# Tuning a nanobody against a glutaredoxin family protein

The target was a glutaredoxin family protein, with this sequence: MPNITLTLIGKPSCHLCDDARLVVNDVVAQLHSADSPAIDPGVSRLIVRELSIETDRALFDEYWEQIPVLLINGKVHNFWRIDPVRLTNSLKELL

The binder was a nanobody, which began as: QVQLQESGGGLVQAGGSLRLSCAGSGRTDDIASMAWFRQAPGKEREFVSSIWILLGRTVYRDSVKGRFTIARDNAANAVYLQMNSLKPEDTAVYYCAAREFGRKYDYWGQGTQVTVSS

Computed backbone of the complex, before any changes:
């Protein structure tokens, strides 16, 4: 089964980017909860990474007005604020 | 913006059981998890158990695993703590708490006393 890659595109010193990171981390933590008897075996396929528009001209040209941007497997999922329920549901469909 | 109200505390003999309830009101759409904490006289408040509201996944303090069960009510903004095989060391004020995604536990109830006699 292929990996599921979450890419958060932002920049340093960005309050909205920091907020989005915390929400993404919580959604992922919910999916990894170890004490739940209903563990989804596909959760190990989740990969979270961050990229910066300050170090990538293509990302700057495409997203500079829209950060933070969350991609799932390369497709835009959210701009600006992350909806944790929608993100959870989207990840569950891919797992 | 979330208000929490605990109930179900009381006096019980060691080995007995109690069920605590926590009712939430207000805007609950963004609540990530709800939890129980406890504080005995002269001690720091400590984590007991939590449940992730959306998926129902649970976490327990090691000393209560197998004795306590946290559950949510699917139809209500409520969380329960079933406490079995109670010991005198479980004596404390039990607090319900809630947090939003990306935040710390910012919402707290008033607490309910649990007293376990020998």
């Amino acid at each position: 089964m292929p990996n599921i890659t979450l890419t958060l595109i932002g920049k340093p010193s960005c309050h909205l980017c920091d907020d989005a990171r915390l929400v993404v981390n919580d959604v992922v933590a919910q999916l990894h909860s170890a004490d739940s008897p209903a563990i989804d075996p596909g959760v190990s396929r989740l990969i979270v990474r961050e990229l910066s528009i300050e170090t990538d001209r293509a990302l700057f040209d495409e997203y500079w007005e829209q950060i933070p941007v969350l991609l799932i497997n390369g497709k835009v999922h959210n701009f600006w604020r992350i909806d944790p329920v929608r993100l959870t549901n989207s990840l569950k469909e891919l797992l | 913006q979330v208000q929490l109200q605990e109930s179900g505390g009381g006096l019980v003999q060691a080995g007995g059981s109690l069920r605590l309830s926590c009712a939430g009101s207000g805007r609950t759409d963004d609540i990530a998890s709800m939890a129980w904490f406890r504080q005995a006289p002269g001690k720091e408040r400590e984590f007991v158990s939590s449940i992730w509201i959306l998926l129902g996944r649970t976490v327990y303090r090691d000393s209560v695993k197998g004795r306590f069960t946290i559950a949510r009510d699917n139809a209500a903004n409520a969380v329960y703590l079933q406490m079995n095989s109670l010991k005198p060391e479980d004596t404390a004020v039990y607090y319900c708490a809630a947090r939003e995604f990306g935040r710390k536990y910012d919402y707290w109830g008033q607490g309910t006393q649990v007293t376990v006699s020998s």

The site covered a helical stretch of the target from Leu22 to Leu31, the loop residues Ser33 and Asp35, and a second helical patch of Pro84, Val85, Thr88 and Lys92. The nanobody reached it mainly through two of its three binding loops, CDR2 and CDR3. Numbering runs sequentially along each chain and follows no antibody scheme.

Every structure here was modelled, and every statement about binding is a prediction drawn from those models, not a measurement. Each variant was made by mutating the baseline, meaning the best nanobody so far.

1. The first mutation was serine 33 to valine in the nanobody's CDR1, where the serine had no stable contact with the target. It was predicted to favor binding and became the baseline. The valine made no stable contact either, but the binder's Phe101 now met target Gln30, so the effect may have come indirectly, through loop positioning.

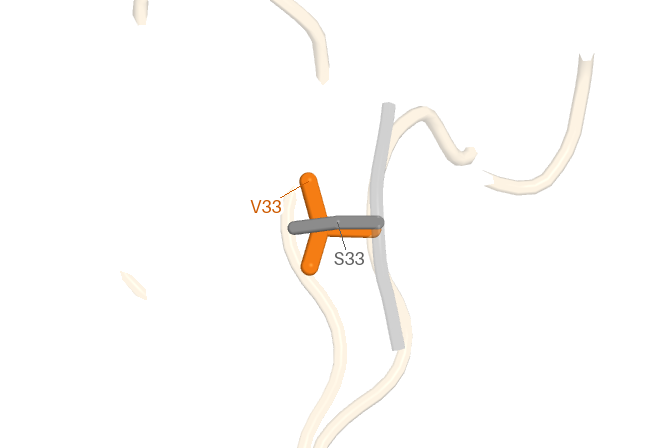
Binder serine 33 to valine, with the old side chain gray and the new one orange; target residues, blue in these close-ups, are too distant to appear. Each close-up shows one of several predicted models, with close polar atoms joined by dashes; the text goes by what most predictions agree on, which may be fewer bonds.

2. Next came aspartate 29 to phenylalanine, aspartate 30 to asparagine and phenylalanine 101 to tryptophan. Neither aspartate had a steady partner, while Phe101 lay against target Asp26, Val27, Gln30 and Pro84. The trio helped predicted binding and was kept. Only Trp101 engaged the target, at Asp26, Val27 and Pro84. Its larger ring may have covered that patch better, though shedding two negative charges near an acidic site could also have mattered.

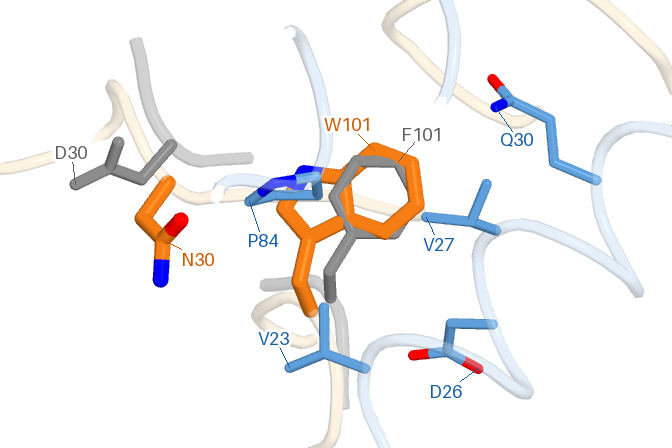
Phenylalanine 101 to tryptophan and aspartate 30 to asparagine, with target Val23, Asp26, Val27, Gln30 and Pro84.

3. Leucine 54 to isoleucine was paired with valine 59 to arginine. The leucine had rested on target Val85 and Thr88, and the valine had grazed target Ser33 and Asp35. This variant was predicted to lose much affinity and was dropped. Arg59 stayed peripheral, while Ile54 held Val85 but lost Thr88. Branching closer to the backbone may have spoiled the fit, although the arginine could have contributed.

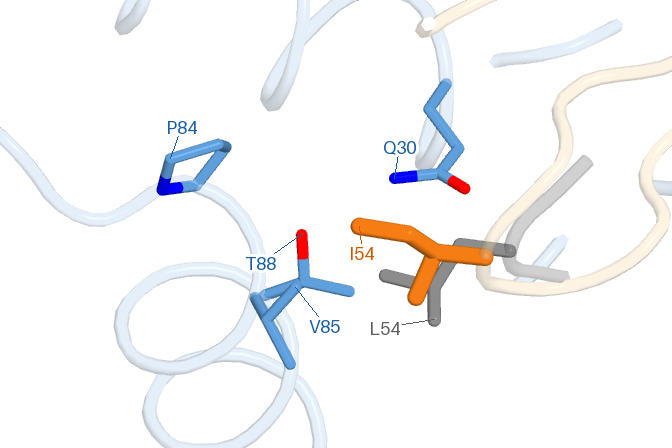
Leucine 54 to isoleucine, with target Gln30, Pro84, Val85 and Thr88.

4. Arginine 57 to glycine came with valine 59 to threonine. The arginine had hydrogen-bonded to the target backbone at Gln30 and Leu31 and leaned on Ser33; the valine only brushed the target loop. Incorporating both boosted predicted affinity, giving a new baseline. Gly57 skimmed that loop and Thr59 had no steady partner, but binder Leu54 gained contact with target Gln30. Removing the long side chain may have let CDR2 settle better.

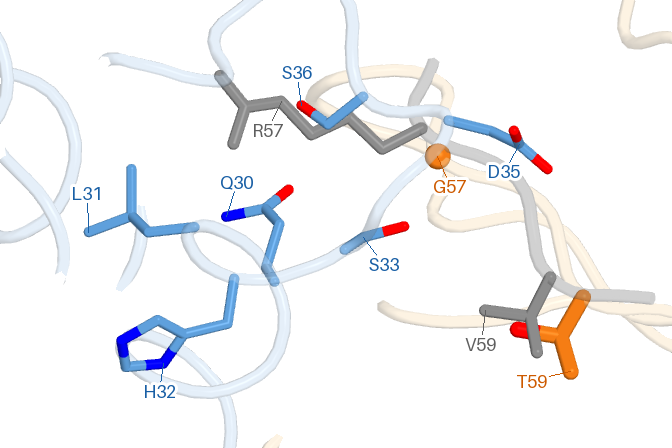
Arginine 57 to glycine and valine 59 to threonine, with target Gln30, Leu31, Ser33 and Asp35.

5. In CDR3, glycine 102 to leucine joined arginine 103 to proline. The glycine backbone had hydrogen-bonded to target Asp26, which the arginine scarcely reached. The pair was predicted to strongly disfavor binding and was discarded. No reliable bound arrangement emerged. Added bulk and proline's rigid backbone could each have distorted the loop.

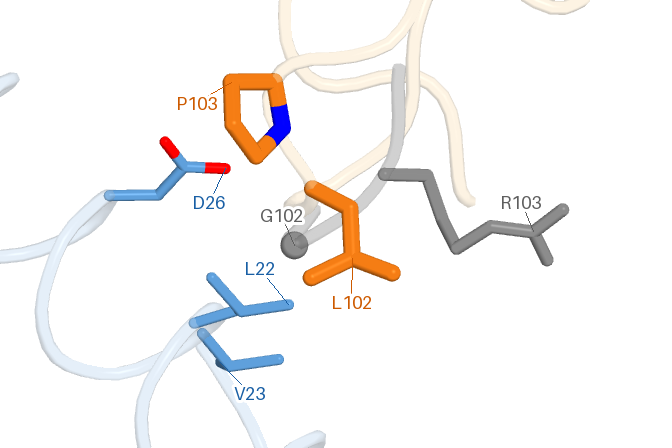
Glycine 102 to leucine and arginine 103 to proline, overlaid on the baseline pose beside target Leu22, Val23 and Asp26.

6. Consider glycine 102 to tryptophan alone, again replacing the residue whose backbone bonded to target Asp26. It hurt predicted binding badly, and the baseline stood. Trp102 kept the bond and added contacts with target Leu22 and Val23, but binder Leu54 lost Gln30. A side chain here probably shifted the nanobody's seating or strained a backbone shape suited to glycine.

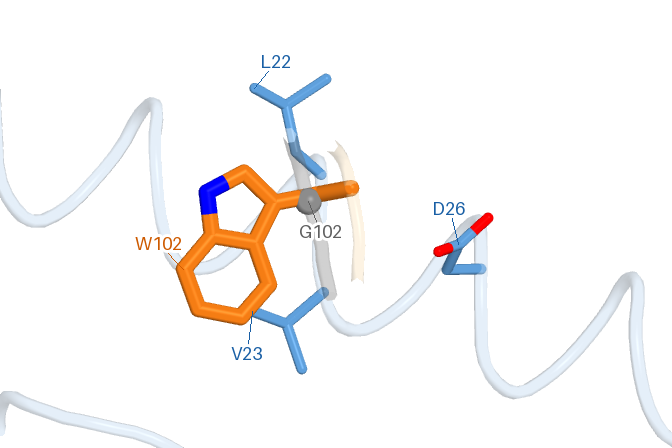
Glycine 102 to tryptophan, with target Leu22, Val23 and Asp26.

7. Threonine 58, glycine 102 and arginine 103 were each changed to leucine. Thr58 had hydrogen-bonded to target Asp35 and Gly102 to Asp26, which Arg103 grazed. The variant was expected to lose a great deal of affinity and was set aside. It could not be placed confidently on the target. Given variant 6, losing the glycine was a plausible cause.

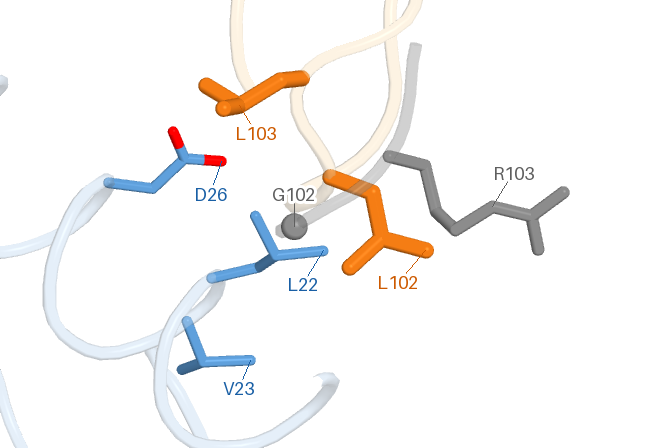
Glycine 102 and arginine 103 to leucine, with target Leu22, Val23 and Asp26.

8. Threonine 59 to aspartate put a charge at a position with no stable target contact. Incorporating it left predicted affinity about the same, so the threonine stayed. The aspartate found no partner either, which probably explained the indifference.

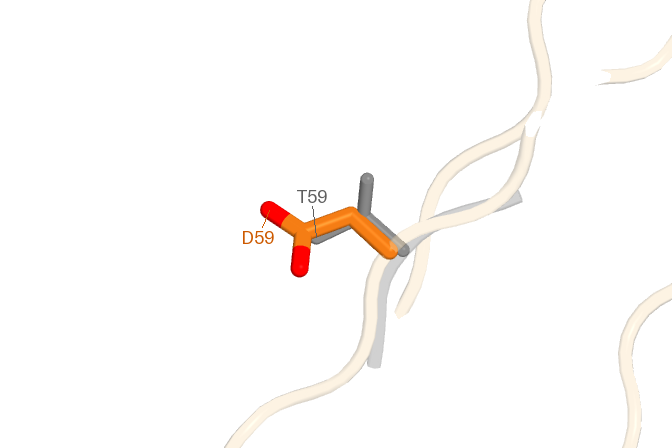
Threonine 59 to aspartate, with no target residue near enough to draw.

9. Glycine 57 to lysine accompanied glycine 102 to asparagine. The first glycine had skimmed target Ser33 and Asp35, and the second had bonded to Asp26. Together the mutations sharply disfavored modelled binding and were dropped. Lys57 bonded to the target's Leu31 backbone and met Ser33 and Ser36, while Asn102 kept the Asp26 bond and reached Leu22 and Val23. Binder Tyr60 gained target Asp35, but Leu54 again lost Gln30, suggesting that the extra contacts came with poorer seating.

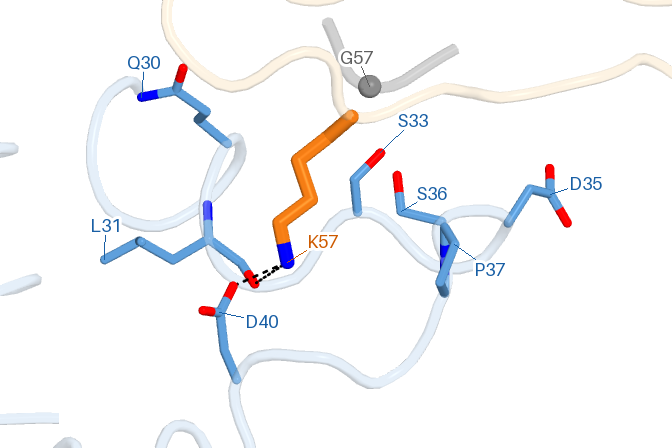
Glycine 57 to lysine, with target Gln30, Leu31, Ser33, Asp35 and Ser36.

10. Let's talk about tryptophan 52 to glutamine, which removed a ring lying across target Asp26, Ala29 and Gln30. It hurt predicted binding and was not kept. Gln52 still touched Gln30 and hydrogen-bonded to its backbone and to target Ser33. However, binder Leu54 lost its contact with Gln30, and Leu55 its backbone bond there. The new polar links apparently could not replace a broad aromatic surface against the helix.

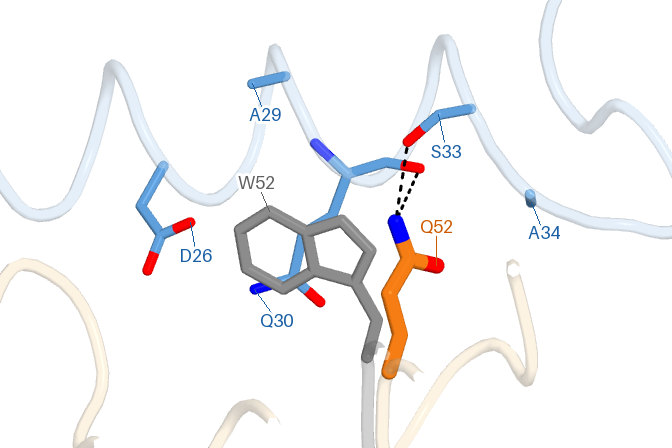
Tryptophan 52 to glutamine, with target Asp26, Ala29, Gln30 and Ser33.

11. Leucine 55 to tyrosine was combined with arginine 99 to isoleucine. The leucine had nestled among target Gln30, Leu31, Thr88 and Lys92, its backbone bonded to Gln30, and the arginine had formed a salt bridge with Asp26. The variant suffered a large predicted loss of affinity and was discarded. Its placement was uncertain, but isoleucine could not supply the charge pair, and tyrosine may have fitted the leucine's space poorly.

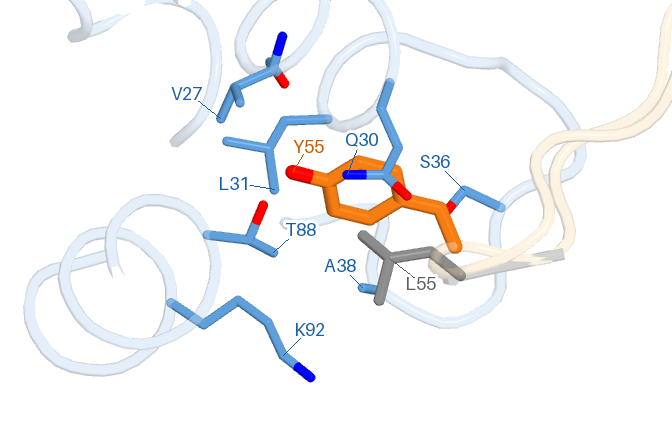
Leucine 55 to tyrosine, overlaid on the baseline pose beside target Gln30, Leu31, Thr88 and Lys92.

12. Glycine 57 to histidine and glycine 102 to glutamate replaced, respectively, a residue just touching the target loop and one bonded to Asp26. Incorporating them greatly reduced computed affinity, leaving the baseline unchanged. There was no dependable pose to inspect. Glutamate may have added repulsion from target Asp26 to the cost of losing Gly102.

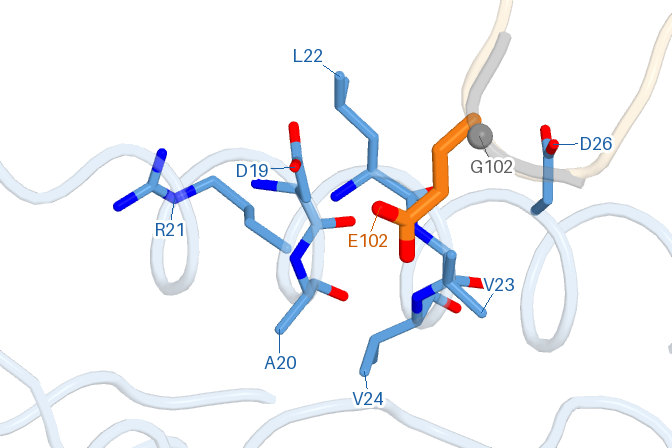
Glycine 102 to glutamate, overlaid on the baseline pose beside target Asp19, Leu22, Val23 and Asp26.

13. This variant carried asparagine 30 to tryptophan, tryptophan 52 to lysine and leucine 54 to glutamine. On the target, the asparagine had grazed Pro84, the tryptophan had covered Asp26, Ala29 and Gln30, and the leucine had met Gln30, Val85 and Thr88. The set was predicted to disfavor binding heavily and was dropped. No convincing complex resulted, perhaps because two hydrophobic packing residues had turned polar at once.

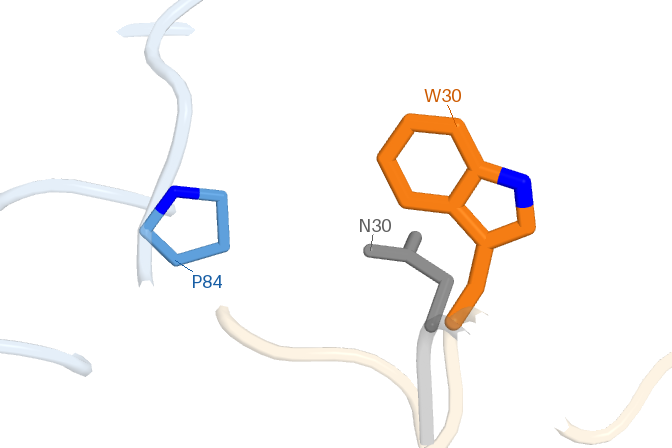
Asparagine 30 to tryptophan, overlaid on the baseline pose beside target Pro84.

14. Now take leucine 55 to valine, glycine 56 to tryptophan and tryptophan 101 to methionine. Leu55 had bridged both target helices, Gly56 had no regular partner, and Trp101 in this baseline spanned target Val23, Asp26, Val27, Gln30 and Pro84. The combination severely hurt predicted binding and was not retained. With the pose unresolved, a shorter residue at 55, crowding at 56 and the missing ring at 101 all remained possible causes.

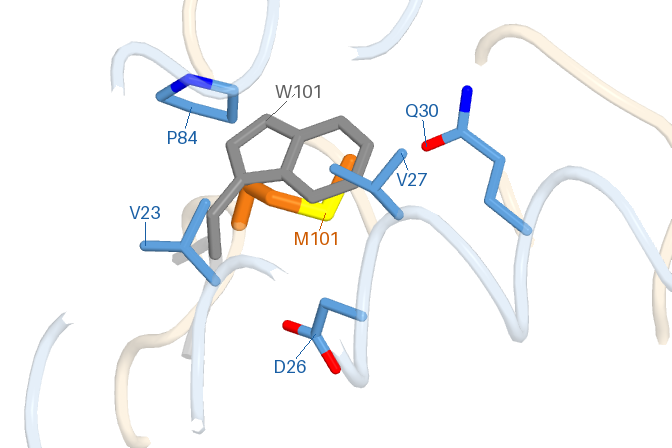
Tryptophan 101 to methionine, with target Val23, Asp26, Val27, Gln30 and Pro84.

15. Leucine 54 to isoleucine returned, now with arginine 99 to methionine. The leucine had contacted target Gln30, Val85 and Thr88, and the arginine had paired with Asp26. The variant was predicted to lose much affinity, so the baseline held. No trustworthy pose was found. Methionine is long but uncharged, so the missing salt bridge may have compounded a poor fit at 54.

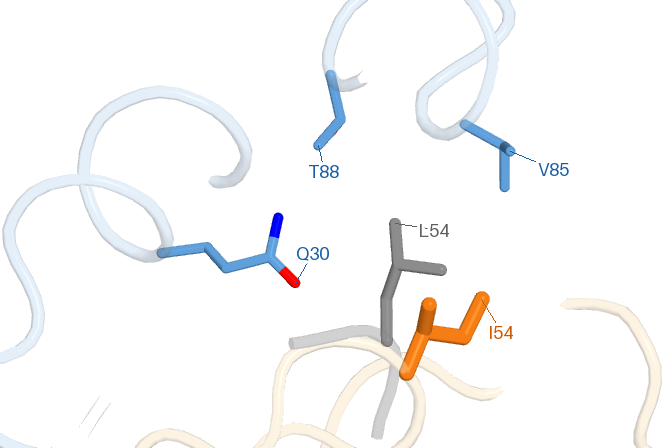
Leucine 54 to isoleucine, overlaid on the baseline pose beside target Gln30, Val85 and Thr88.

16. Leucine 55 to tyrosine was tried with threonine 58 to arginine. The leucine had touched both target helices and bonded to Gln30, while the threonine had bonded to Asp35. Incorporating the pair reduced predicted affinity, and neither was kept. Tyr55 retained the leucine's neighbors and hydrogen-bonded to target Lys92, and Arg58 formed a salt bridge with Asp35. The backbone bond to Gln30 disappeared, however, which may have outweighed both gains.

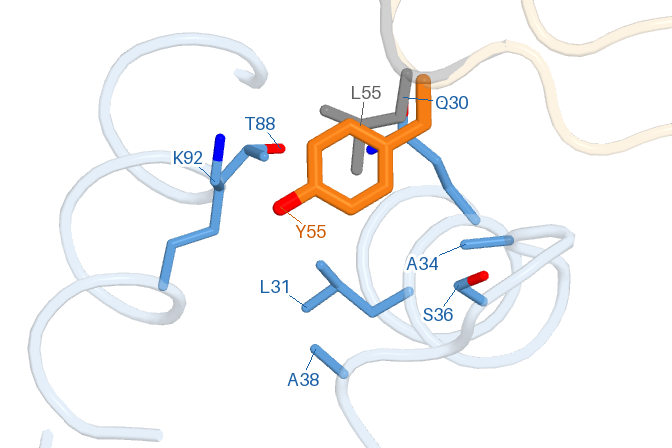
Leucine 55 to tyrosine, with target Gln30, Leu31, Thr88 and Lys92.

17. Asparagine 30 to lysine, leucine 54 to valine and glycine 56 to arginine came together. The leucine had sat against target Gln30, Val85 and Thr88, the asparagine had brushed Pro84, and the glycine had no steady contact. The mutations disfavored modelled binding and were dropped. Lys30 found no lasting partner, and Arg56 only grazed target Asp35. Val54 hardly reached the leucine's former partners, suggesting that it was too short, though its effect was not isolated.

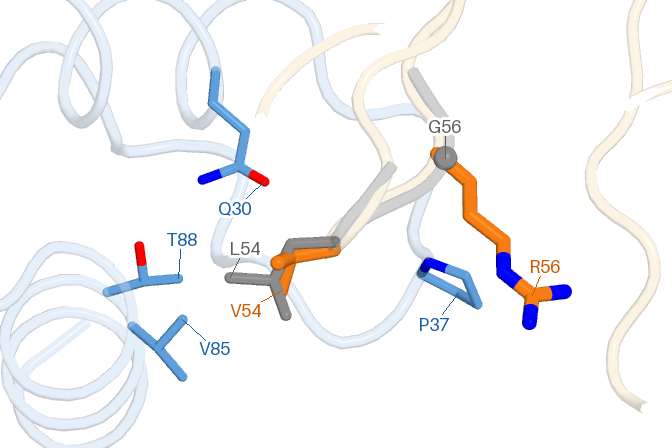
Leucine 54 to valine and glycine 56 to arginine, with target Gln30, Pro37, Val85 and Thr88.

18. Let's turn to leucine 55 to methionine with threonine 58 to serine, at the positions bonded to target Gln30 and Asp35, respectively. Predicted binding hardly changed, and the baseline stayed. Met55 preserved the backbone bond and the leucine's packing while adding target Ala34. Ser58 lost Asp35 and merely brushed target Ser33. Flexible, hydrophobic methionine seemed a fair substitute, although a gain at one position could have hidden a loss at the other.

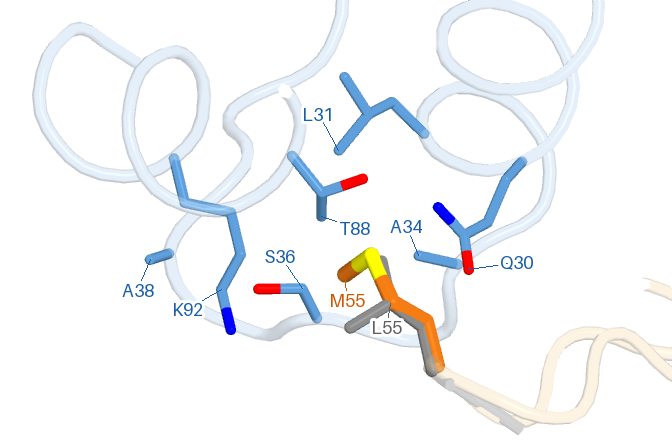
Leucine 55 to methionine, with target Gln30, Leu31, Ala34, Thr88 and Lys92.

19. Glycine 57 to threonine was paired with glycine 102 to tyrosine. Gly57 had lightly touched the target loop, and Gly102 had bonded to Asp26. The variant was predicted to lose affinity steeply and was discarded. Thr57 bonded to the target's Gln30 backbone, and binder Thr59 and Tyr60 gained bonds to target Ser33 and Asp35. Tyr102 kept the Asp26 bond and met Leu22 and Val23, while binder Leu54 lost Gln30. That echoed variant 6 and again suggested altered seating.

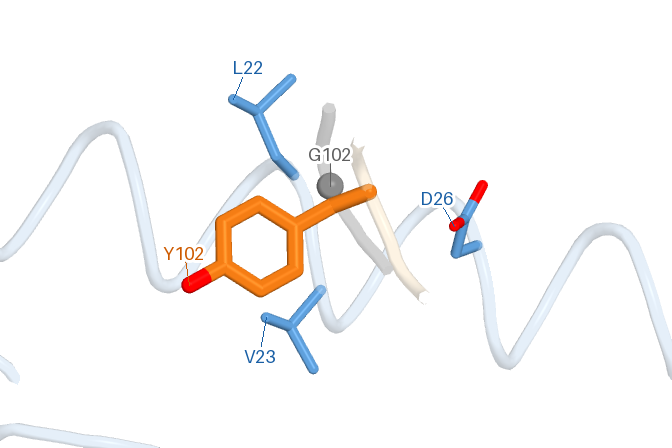
Glycine 102 to tyrosine, with target Leu22, Val23 and Asp26.

The best design overall was variant 4: QVQLQESGGGLVQAGGSLRLSCAGSGRTFNIAVMAWFRQAPGKEREFVSSIWILLGGTTYRDSVKGRFTIARDNAANAVYLQMNSLKPEDTAVYYCAAREWGRKYDYWGQGTQVTVSS

It carried serine 33 to valine, aspartate 29 to phenylalanine, aspartate 30 to asparagine, phenylalanine 101 to tryptophan, arginine 57 to glycine and valine 59 to threonine. Its interface was modelled with confidence, and it was predicted to bind far better than the starting nanobody.

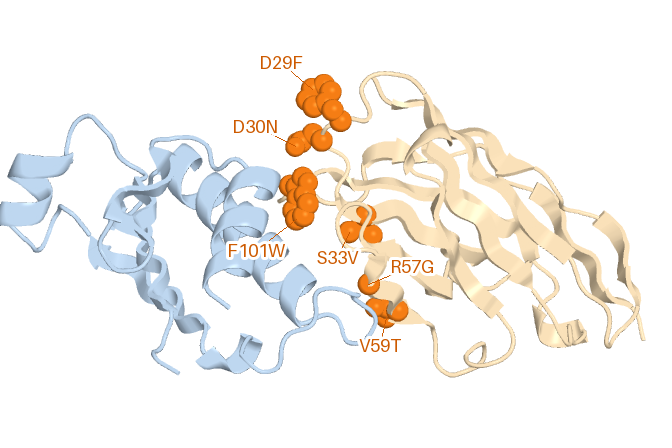
The whole final complex, with the target pale blue, the binder pale orange and side chains that differ from the start as orange spheres.

For this target, the predictions favored broad aromatic rings against the first helix: binder Trp52 over target Asp26, Ala29 and Gln30, and Trp101 over Val23 and Val27, reaching across to Pro84. They favored hydrophobic side chains spanning the two helices, with leucine at 54 and leucine or perhaps methionine at 55, whose backbone bonded to Gln30. Target Asp26 was held by the positive charge of binder Arg99 and the backbone of Gly102. Valine at binder position 33 helped without a steady contact of its own, and the best design had small residues at 57 and 59. The bond from binder Thr58 to target Asp35 appeared more negotiable.

The clearest thing to avoid was a side chain at 102, since every variant with one fared far worse in the models. The predictions also went against polar replacements for Trp52, shorter or differently branched residues at 54, tyrosine at 55 and uncharged residues at 99, although those at 54, 55 and 99 were only tested alongside other mutations. Extra hydrogen bonds around the target loop repeatedly failed to make up for disturbing the central contacts at Gln30.